# Minibinder variants against Mu-like prophage protein gp16

The target was the bacterial Mu-like prophage protein gp16.

Target sequence: MSINPHFLTTIPGFMDKKKLAVIHIVKRELSLSDDEYRNILERIAGVRSAKDLTDDQFHKLMRYFVRTRHYRVTNNGITMRQKYYLQHLKERLQWDDTHFQNYIHKYFHNRDLNTYTKHDASNLIVALKSILKTHGT

Starting binder sequence: SEALKKFFDIIMDIAEVLRDAYEEQLGPENEEEVEDKLFEVVYFAFDNPDDHDAVLAAVQKAIDSVESEEYKERLRELLNRLKEVFAAQ

Co-folded model of the target and the binder:
Amino acid sequence: MSINPHFLTTIPGFMDKKKLAVIHIVKRELSLSDDEYRNILERIAGVRSAKDLTDDQFHKLMRYFVRTRHYRVTNNGITMRQKYYLQHLKERLQWDDTHFQNYIHKYFHNRDLNTYTKHDASNLIVALKSILKTHGT
Amino acid sequence: SEALKKFFDIIMDIAEVLRDAYEEQLGPENEEEVEDKLFEVVYFAFDNPDDHDAVLAAVQKAIDSVESEEYKERLRELLNRLKEVFAAQ
Repeated sequence: MSINPHFLTTIPGFMDKKKLAVIHIVKRELSLSDDEYRNILERIAGVRSAKDLTDDQFHKLMRYFVRTRHYRVTNNGITMRQKYYLQHLKERLQWDDTHFQNYIHKYFHNRDLNTYTKHDASNLIVALKSILKTHGT
Repeated sequence: SEALKKFFDIIMDIAEVLRDAYEEQLGPENEEEVEDKLFEVVYFAFDNPDDHDAVLAAVQKAIDSVESEEYKERLRELLNRLKEVFAAQ
């Protein structure tokens, strides 16, 4: 063994094989599209590919998944498909982020979409579809 | 691999139980301290996935720090499942 495995994990942007496999397990379990996956990597860790994660960035990503309940309430929590569809509806309604956040705070009493249940997310989707249909836009 | 997936799932389940246990002990106002404690175990496990004895010891240490017997029993069940995954490798 000519290269110490510890040395490999200290190179900036190098991920060990098992940590990379864990990230891919998360992607598969959440049914993330490639675009959704890259968005999370960029937004949370600041990288465009998982292989570029440092150990600190990997920990940050794992903390994000635990904090946002993506794994805590996987069958009962808001899905990435529901989030994506809500983003689509927001765009169709031409709402900026401030308007959207004010709406969900006022009517659903929760600004943090990541903590919504599937049921709450479904109700929000129905509400936005109804608004869109009523305005003809 | 299937073994790595089982390992990951068990560690995440342990993290969820630890969050609840530490929130009960430290109070909901101490969210940052609760997370720091549970992530100490989570980070150690993911940083050392092949050092099975060290991972098991870290989880046991976390179990020993939990005050509620109900949460301890849930964690012991998860620890046993982790032992089974490691033994199968």

Nothing was measured at the bench; all structures and effects on binding were computed predictions.

## Trial 1: E35R

Glu35, in the binder's second helix, formed salt bridges with target Arg63 and Arg67 and lay against the latter. The edit E35R reversed its charge, and the predicted consequence was that binding worsened.

The variant could not be placed reliably on the target. An arginine facing other arginines probably turned attraction into repulsion. The starting design remained the parent sequence, meaning the best design so far and the basis for the next trial.

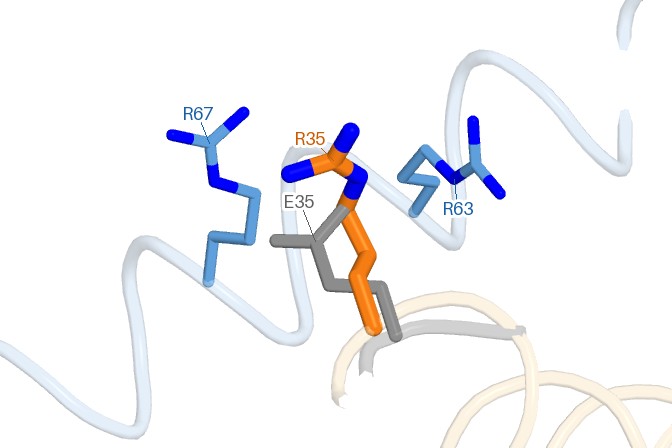
The E35R site, with the old side chain in gray, the new one in orange, and target Arg63 and Arg67 in blue. Only one of the repeated predictions is pictured each time, with dashes for its possible hydrogen bonds; a bond that most other predictions lack is treated as absent in the text.

## Trial 2: Y43W/F46Y

In the same helix, binder Tyr43 rested on target His59 and hydrogen-bonded to Arg63, while binder Phe46 touched target Phe58 and Met62. With Y43W/F46Y in place, predicted binding fell.

No dependable model of the complex emerged. Tryptophan may have been too bulky at position 43, or the new hydroxyl at 46 may have suited its nonpolar neighbours poorly. The effects could not be separated, and both edits were dropped.

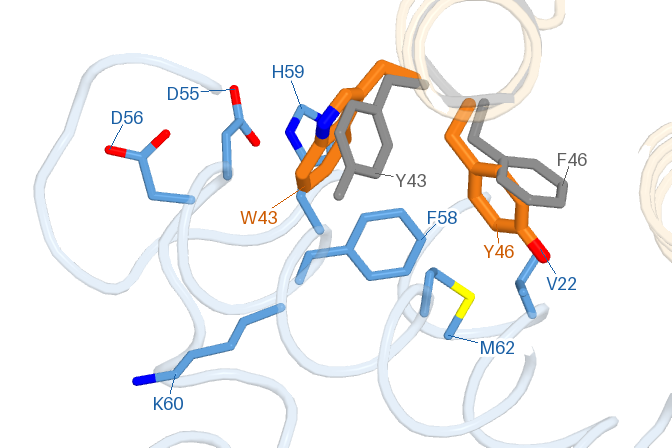
Y43W/F46Y, shown with target residues including Phe58, His59 and Met62.

## Trial 3: F39W/F46W

This trial enlarged two rings on the binder's second helix: Phe39, which lay against target Arg63 and Val66, and Phe46, against target Phe58 and Met62. As long as F39W/F46W was included, the binder was expected to track the parent sequence closely.

Both tryptophans kept those partners, and Trp46 also reached target Val66. The binder shifted, however, parting its Leu4 from target Ala21 and breaking the salt bridge from its Asp36 to target Arg63. Gains and losses may have cancelled. Neither edit was kept.

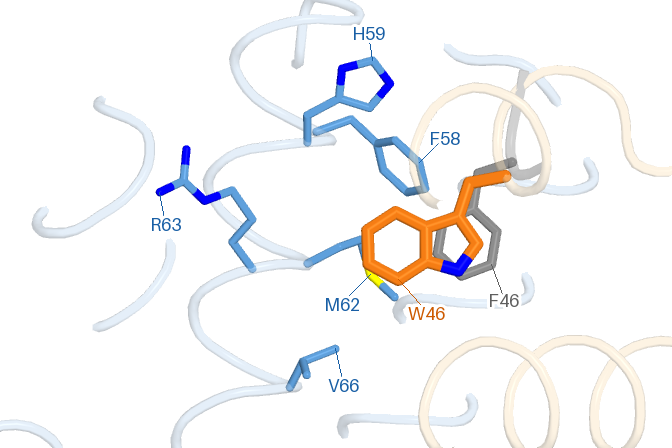
The F46W edit among target Phe58, His59, Met62, Arg63 and Val66.

## Trial 4: K5F

Lys5, in the binder's first helix, leaned on target Ile25 and formed a salt bridge with target Glu29. Taken alone, the K5F variant was predicted to bind about as tightly as the parent sequence.

Phe5 stayed on target Ile25 and traded the salt bridge for contact with target Arg81. The exchange was apparently an even one, and lysine was retained.

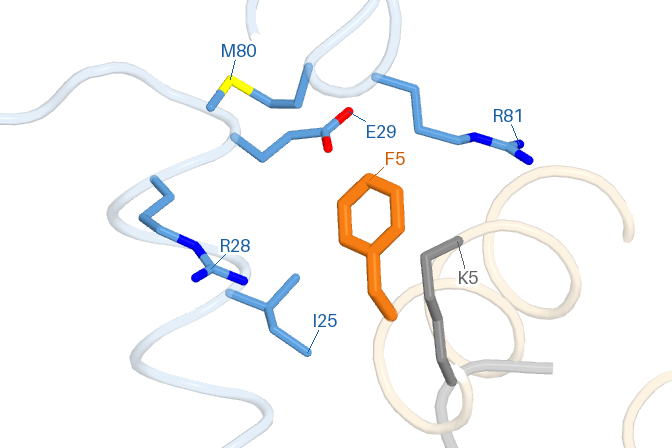
K5F beside target Ile25, Glu29 and Arg81.

## Trial 5: F46I

The edit F46I replaced the binder ring facing target Phe58 and Met62 with a smaller, branched side chain. Relative to the parent sequence, computed affinity was neither clearly raised nor lowered.

Ile46 held the same partners. Elsewhere, binder Phe8 reached target Met62, and binder Tyr43 moved its hydrogen bond from target Arg63 to the backbone of His59. This patch seemed to accept a nonpolar side chain with or without a ring. The edit was not carried forward.

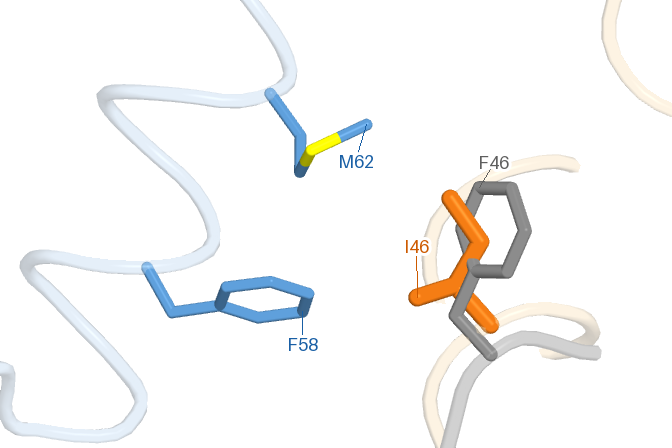
F46I with target Phe58 and Met62.

## Trial 6: P49M

Binder Pro49, in the loop after the second helix, touched target Lys18. Here the edit was P49M, and its modelled consequence was that binding improved.

Met49 extended across target Lys18, Lys19 and Val22, and binder Glu16 gained a salt bridge with target Arg69. The longer, flexible side chain probably helped by covering the valine and the hydrocarbon stems of the lysines. P49M joined the parent sequence.

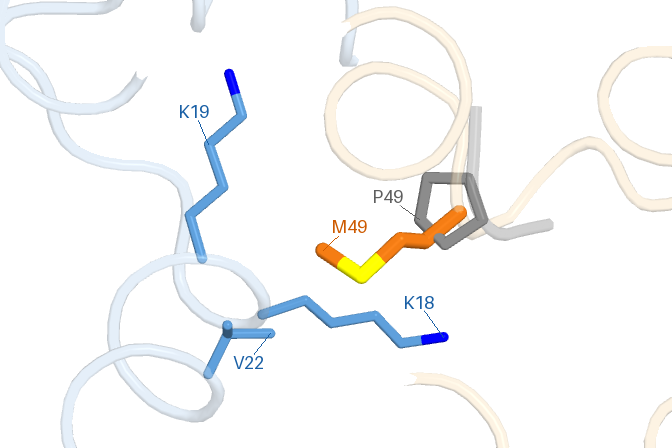
P49M with target Lys18, Lys19 and Val22.

## Trial 7: F39D/D47L

On the second helix, binder Phe39 sat against target Arg63 and Val66. Binder Asp47 formed a salt bridge with target Lys19, and both touched and hydrogen-bonded to target His59. With F39D/D47L in place, predicted binding fell sharply.

The binder's position became uncertain, so no new contacts could be read. One edit put a charge beside nonpolar surface and the other removed a well-paired charge; either or both could have been responsible. Neither was kept.

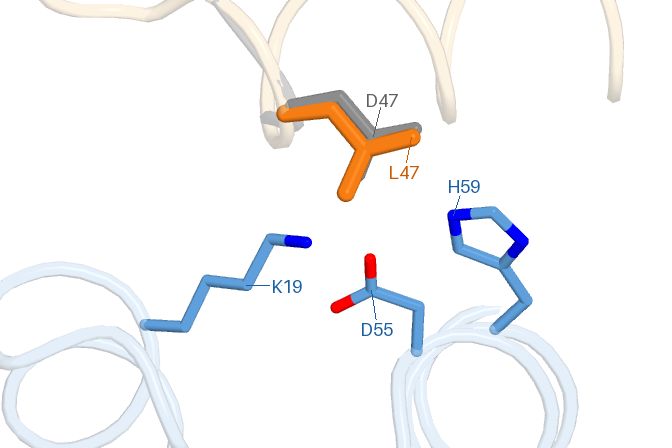
The D47L edit near target Lys19, Asp55 and His59.

## Trial 8: E16M

Glu16, on the binder's first helix, paired its charge with target Arg69. With E16M included, the binder was expected to perform much like the parent sequence.

The binder settled into a shifted position, with Met16 lying against target Arg69 and Val73. Nonpolar contact may have made up for the missing salt bridge. The parent sequence kept its glutamate.

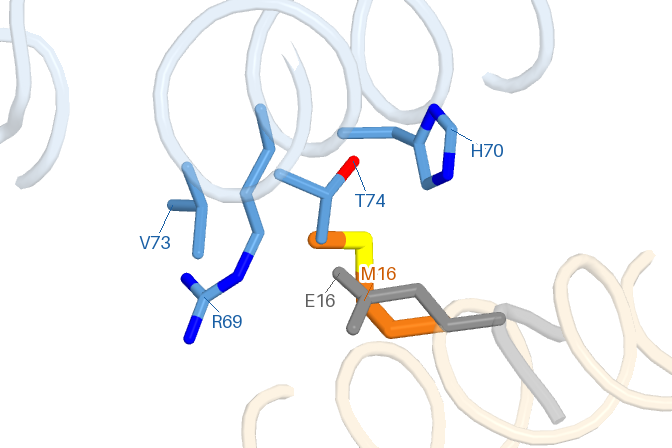
E16M alongside target Arg69, His70, Val73 and Thr74.

## Trial 9: L4F

Leu4, near the start of the binder's first helix, nestled among target Ala21, Val22 and Ile25. On its own, the L4F variant was predicted to bind less tightly than the parent sequence.

The binder moved, and Phe4 touched target Lys18 and Ala21 but no longer Val22 or Ile25. The rigid ring probably fitted this nonpolar patch less well than leucine, which was retained.

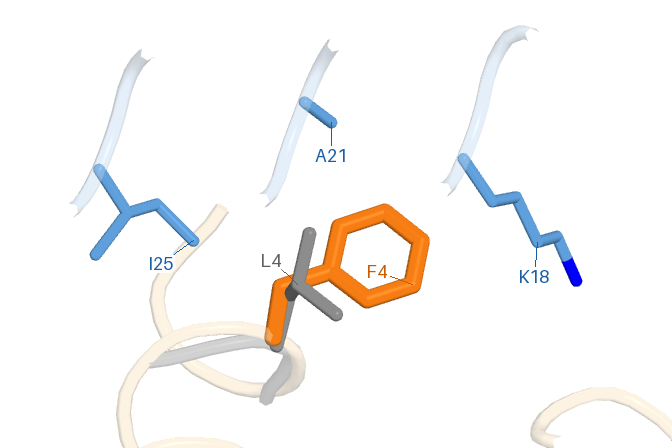
L4F with target Lys18, Ala21 and Ile25.

## Trial 10: M49D

The edit M49D put a short, acidic side chain in the binder loop where methionine had covered target Lys18, Lys19 and Val22. Relative to the parent sequence, computed affinity was greatly lowered.

No trustworthy bound arrangement was found. Although nearby lysines might seem to invite an acid, the result suggested that nonpolar coverage mattered more at this position. Met49 stayed.

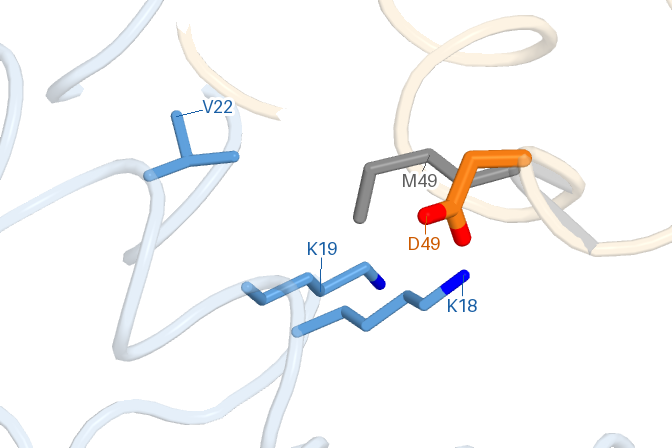
M49D near target Lys18, Lys19 and Val22.

## Trial 11: Y43Q

Binder Tyr43 still rested on target His59 and hydrogen-bonded to Arg63. The edit Y43Q substituted a slimmer polar side chain, with the predicted consequence that binding improved.

Gln43 kept the His59 contact without the hydrogen bond, while neighbouring binder Phe39 gained contact with target His59 and Met62. Removing the tyrosine ring may have let this part of the second helix fit more closely. Y43Q joined P49M in the parent sequence.

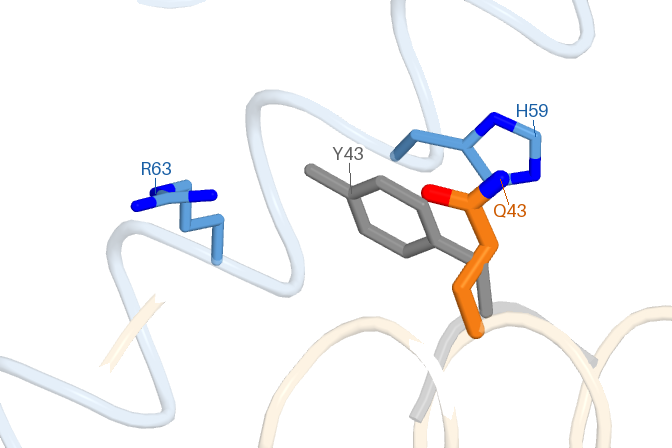
Y43Q beside target His59 and Arg63.

## Trial 12: R19H/E31I

Arg19, on the binder's first helix, only grazed target Val66 and Arg67, and binder Glu31, on the second, had no consistent partner on the target. With R19H/E31I in place, modelled binding fell.

The binder shifted. Its His19 hydrogen-bonded to target Lys118, its Ile31 met target Lys118, His119 and Ser122, and its Glu23 reached target Thr79 and Arg81. Binder Glu35 no longer lay against target Arg67. The added contacts did not explain the decline, though the new position may have been a poorer fit overall. Both edits were dropped.

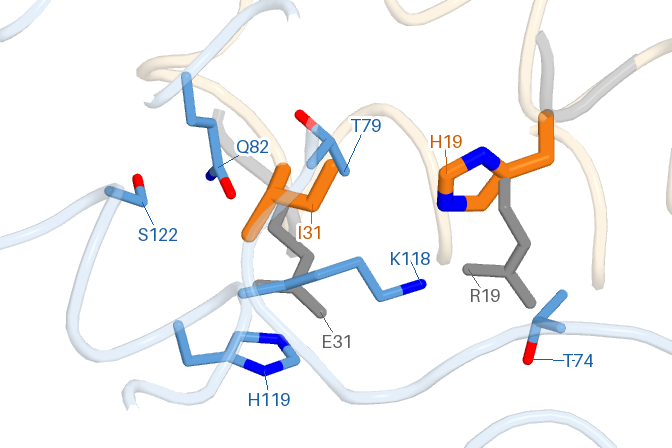
R19H/E31I with target residues including Thr79, Lys118, His119 and Ser122.

## Trial 13: R19F/Q43N

This trial placed a ring at binder Arg19, on the fringe of target Val66 and Arg67, and shortened binder Gln43, which touched target His59. As long as it carried R19F/Q43N, the binder was expected to stay close to the parent sequence in affinity.

In a shifted complex, Phe19 lay against target Val66, Arg67 and His70, and binder Glu16 and Glu23 also engaged His70. Asn43 still touched target His59, but binder Phe39 lost that contact. The edits may have offset each other or each done little, and neither was kept.

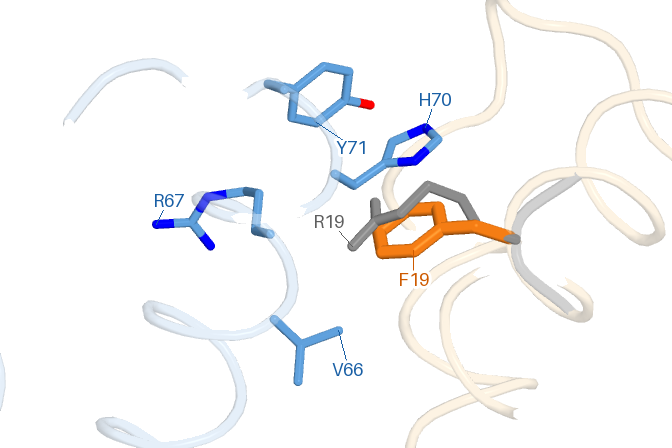
The R19F edit among target Val66, Arg67, His70 and Tyr71.

## Trial 14: M49E

The edit M49E replaced the binder's loop methionine, which spanned target Lys18, Lys19 and Val22, with an acid of similar length. Taken alone, this variant was predicted to bind far less tightly than the parent sequence.

Glu49 touched only target Lys18. Binder Asp50 lost its hold on that lysine, salt bridge included, and binder Phe46 came away from target Phe58. Since aspartate had also fared badly, the likely problem was negative charge in place of nonpolar surface, whatever the length. Met49 was retained.

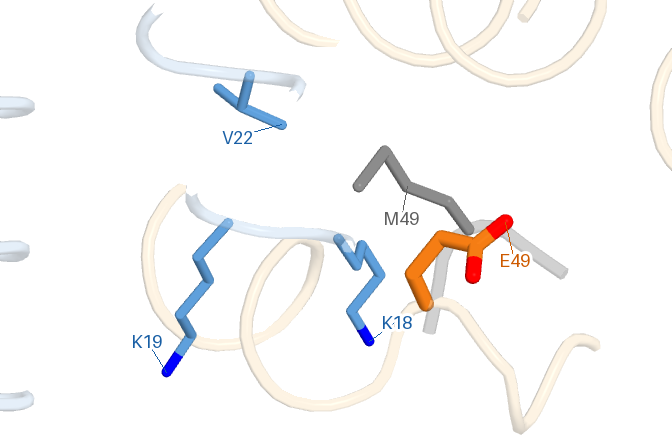
M49E with target Lys18, Lys19 and Val22.

## Trial 15: F8V/F39M

The edits F8V/F39M removed a ring from each of the binder's first two helices. Phe8 had contacted target Val22, Ile25, Val26 and Glu29, and Phe39 had contacted target His59, Met62, Arg63 and Val66. Relative to the parent sequence, computed affinity was greatly raised.

Val8 kept target Val22 and Ile25, and Met39 kept target Met62, Arg63 and Val66. Binder Met12 gained target Phe65 and binder Glu16 gained target His70, although binder Glu35 stopped leaning on target Arg67. Smaller nonpolar side chains may have let the helices seat better, but neither edit could be credited separately. Both entered the parent sequence.

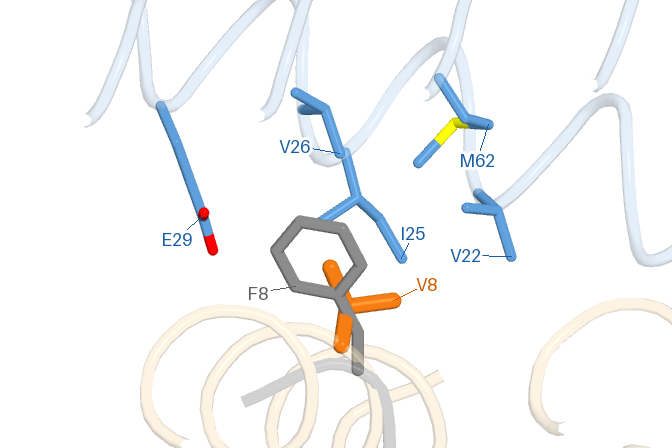
The F8V edit with target Val22, Ile25, Val26, Glu29 and Met62.

## Trial 16: F46L

Binder Phe46 now sat against target Val22, Phe58 and Met62. The edit was F46L, and the predicted consequence was that binding held.

Leu46 kept the same partners, while binder Met12 lost contact with target Phe65. As with isoleucine, an aliphatic side chain appeared sufficient here but offered no advantage. The parent sequence was unchanged.

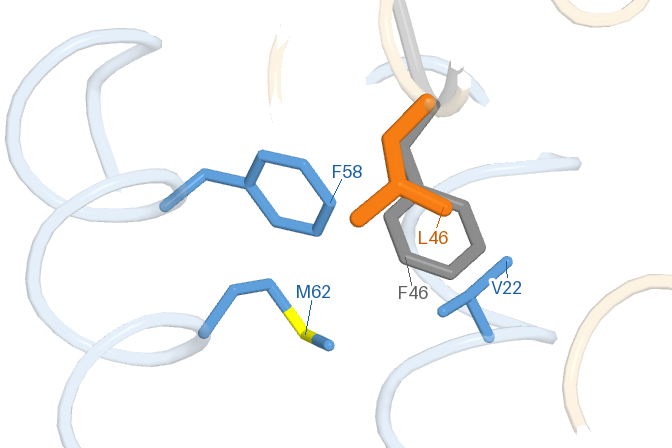
F46L with target Val22, Phe58 and Met62.

## F8V/F39M/Y43Q/P49M and its interface

The best design overall carried F8V/F39M/Y43Q/P49M. It was predicted to bind far better than the starting binder, and its interface was modelled with confidence.

Final binder sequence: SEALKKFVDIIMDIAEVLRDAYEEQLGPENEEEVEDKLMEVVQFAFDNMDDHDAVLAAVQKAIDSVESEEYKERLRELLNRLKEVFAAQ

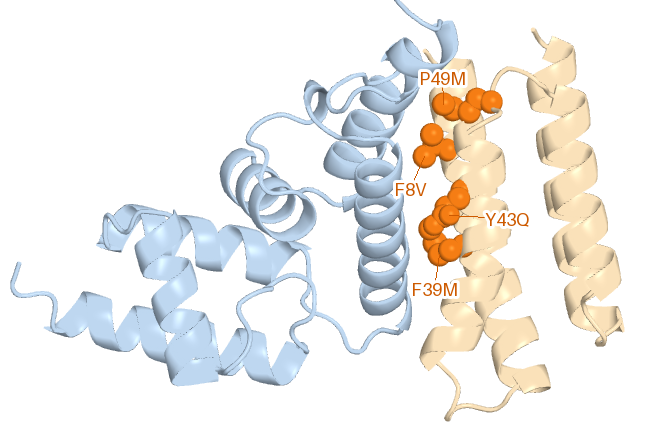
The whole final complex, with the target in pale blue, the binder in pale orange, and the side chains changed by F8V/F39M/Y43Q/P49M as orange spheres.

The predictions favoured a nonpolar core of moderately sized side chains laid across the target's helices. Binder Leu4 and Val8 covered target Val22 and Ile25, while binder Met12 and Met39 covered the region around target Met62, Phe65 and Val66. Binder position 46 accepted phenylalanine, isoleucine or leucine against target Phe58 and Met62. Methionine was the preferred residue tried at binder position 49, and glutamine was preferred to tyrosine at 43, opposite target His59.

Around that core, the favoured design met the target's positive charges with acids. Binder Asp13 paired with target Arg69, binder Glu35 with target Arg63 and Arg67, and binder Asp36 with target Arg63. Binder Asp47 and Asp50 paired with target Lys19 and Lys18, respectively. Of these acids, only Glu35 was edited alone.

The predictions argued against arginine at binder position 35, phenylalanine at 4 and, especially, an acid at 49 despite the neighbouring target lysines. Y43W/F46Y, F39D/D47L and R19H/E31I were disfavoured as pairs. No variant that added or enlarged an aromatic ring improved predicted binding; the models instead favoured compact or flexible nonpolar side chains in the centre, with acids around the rim.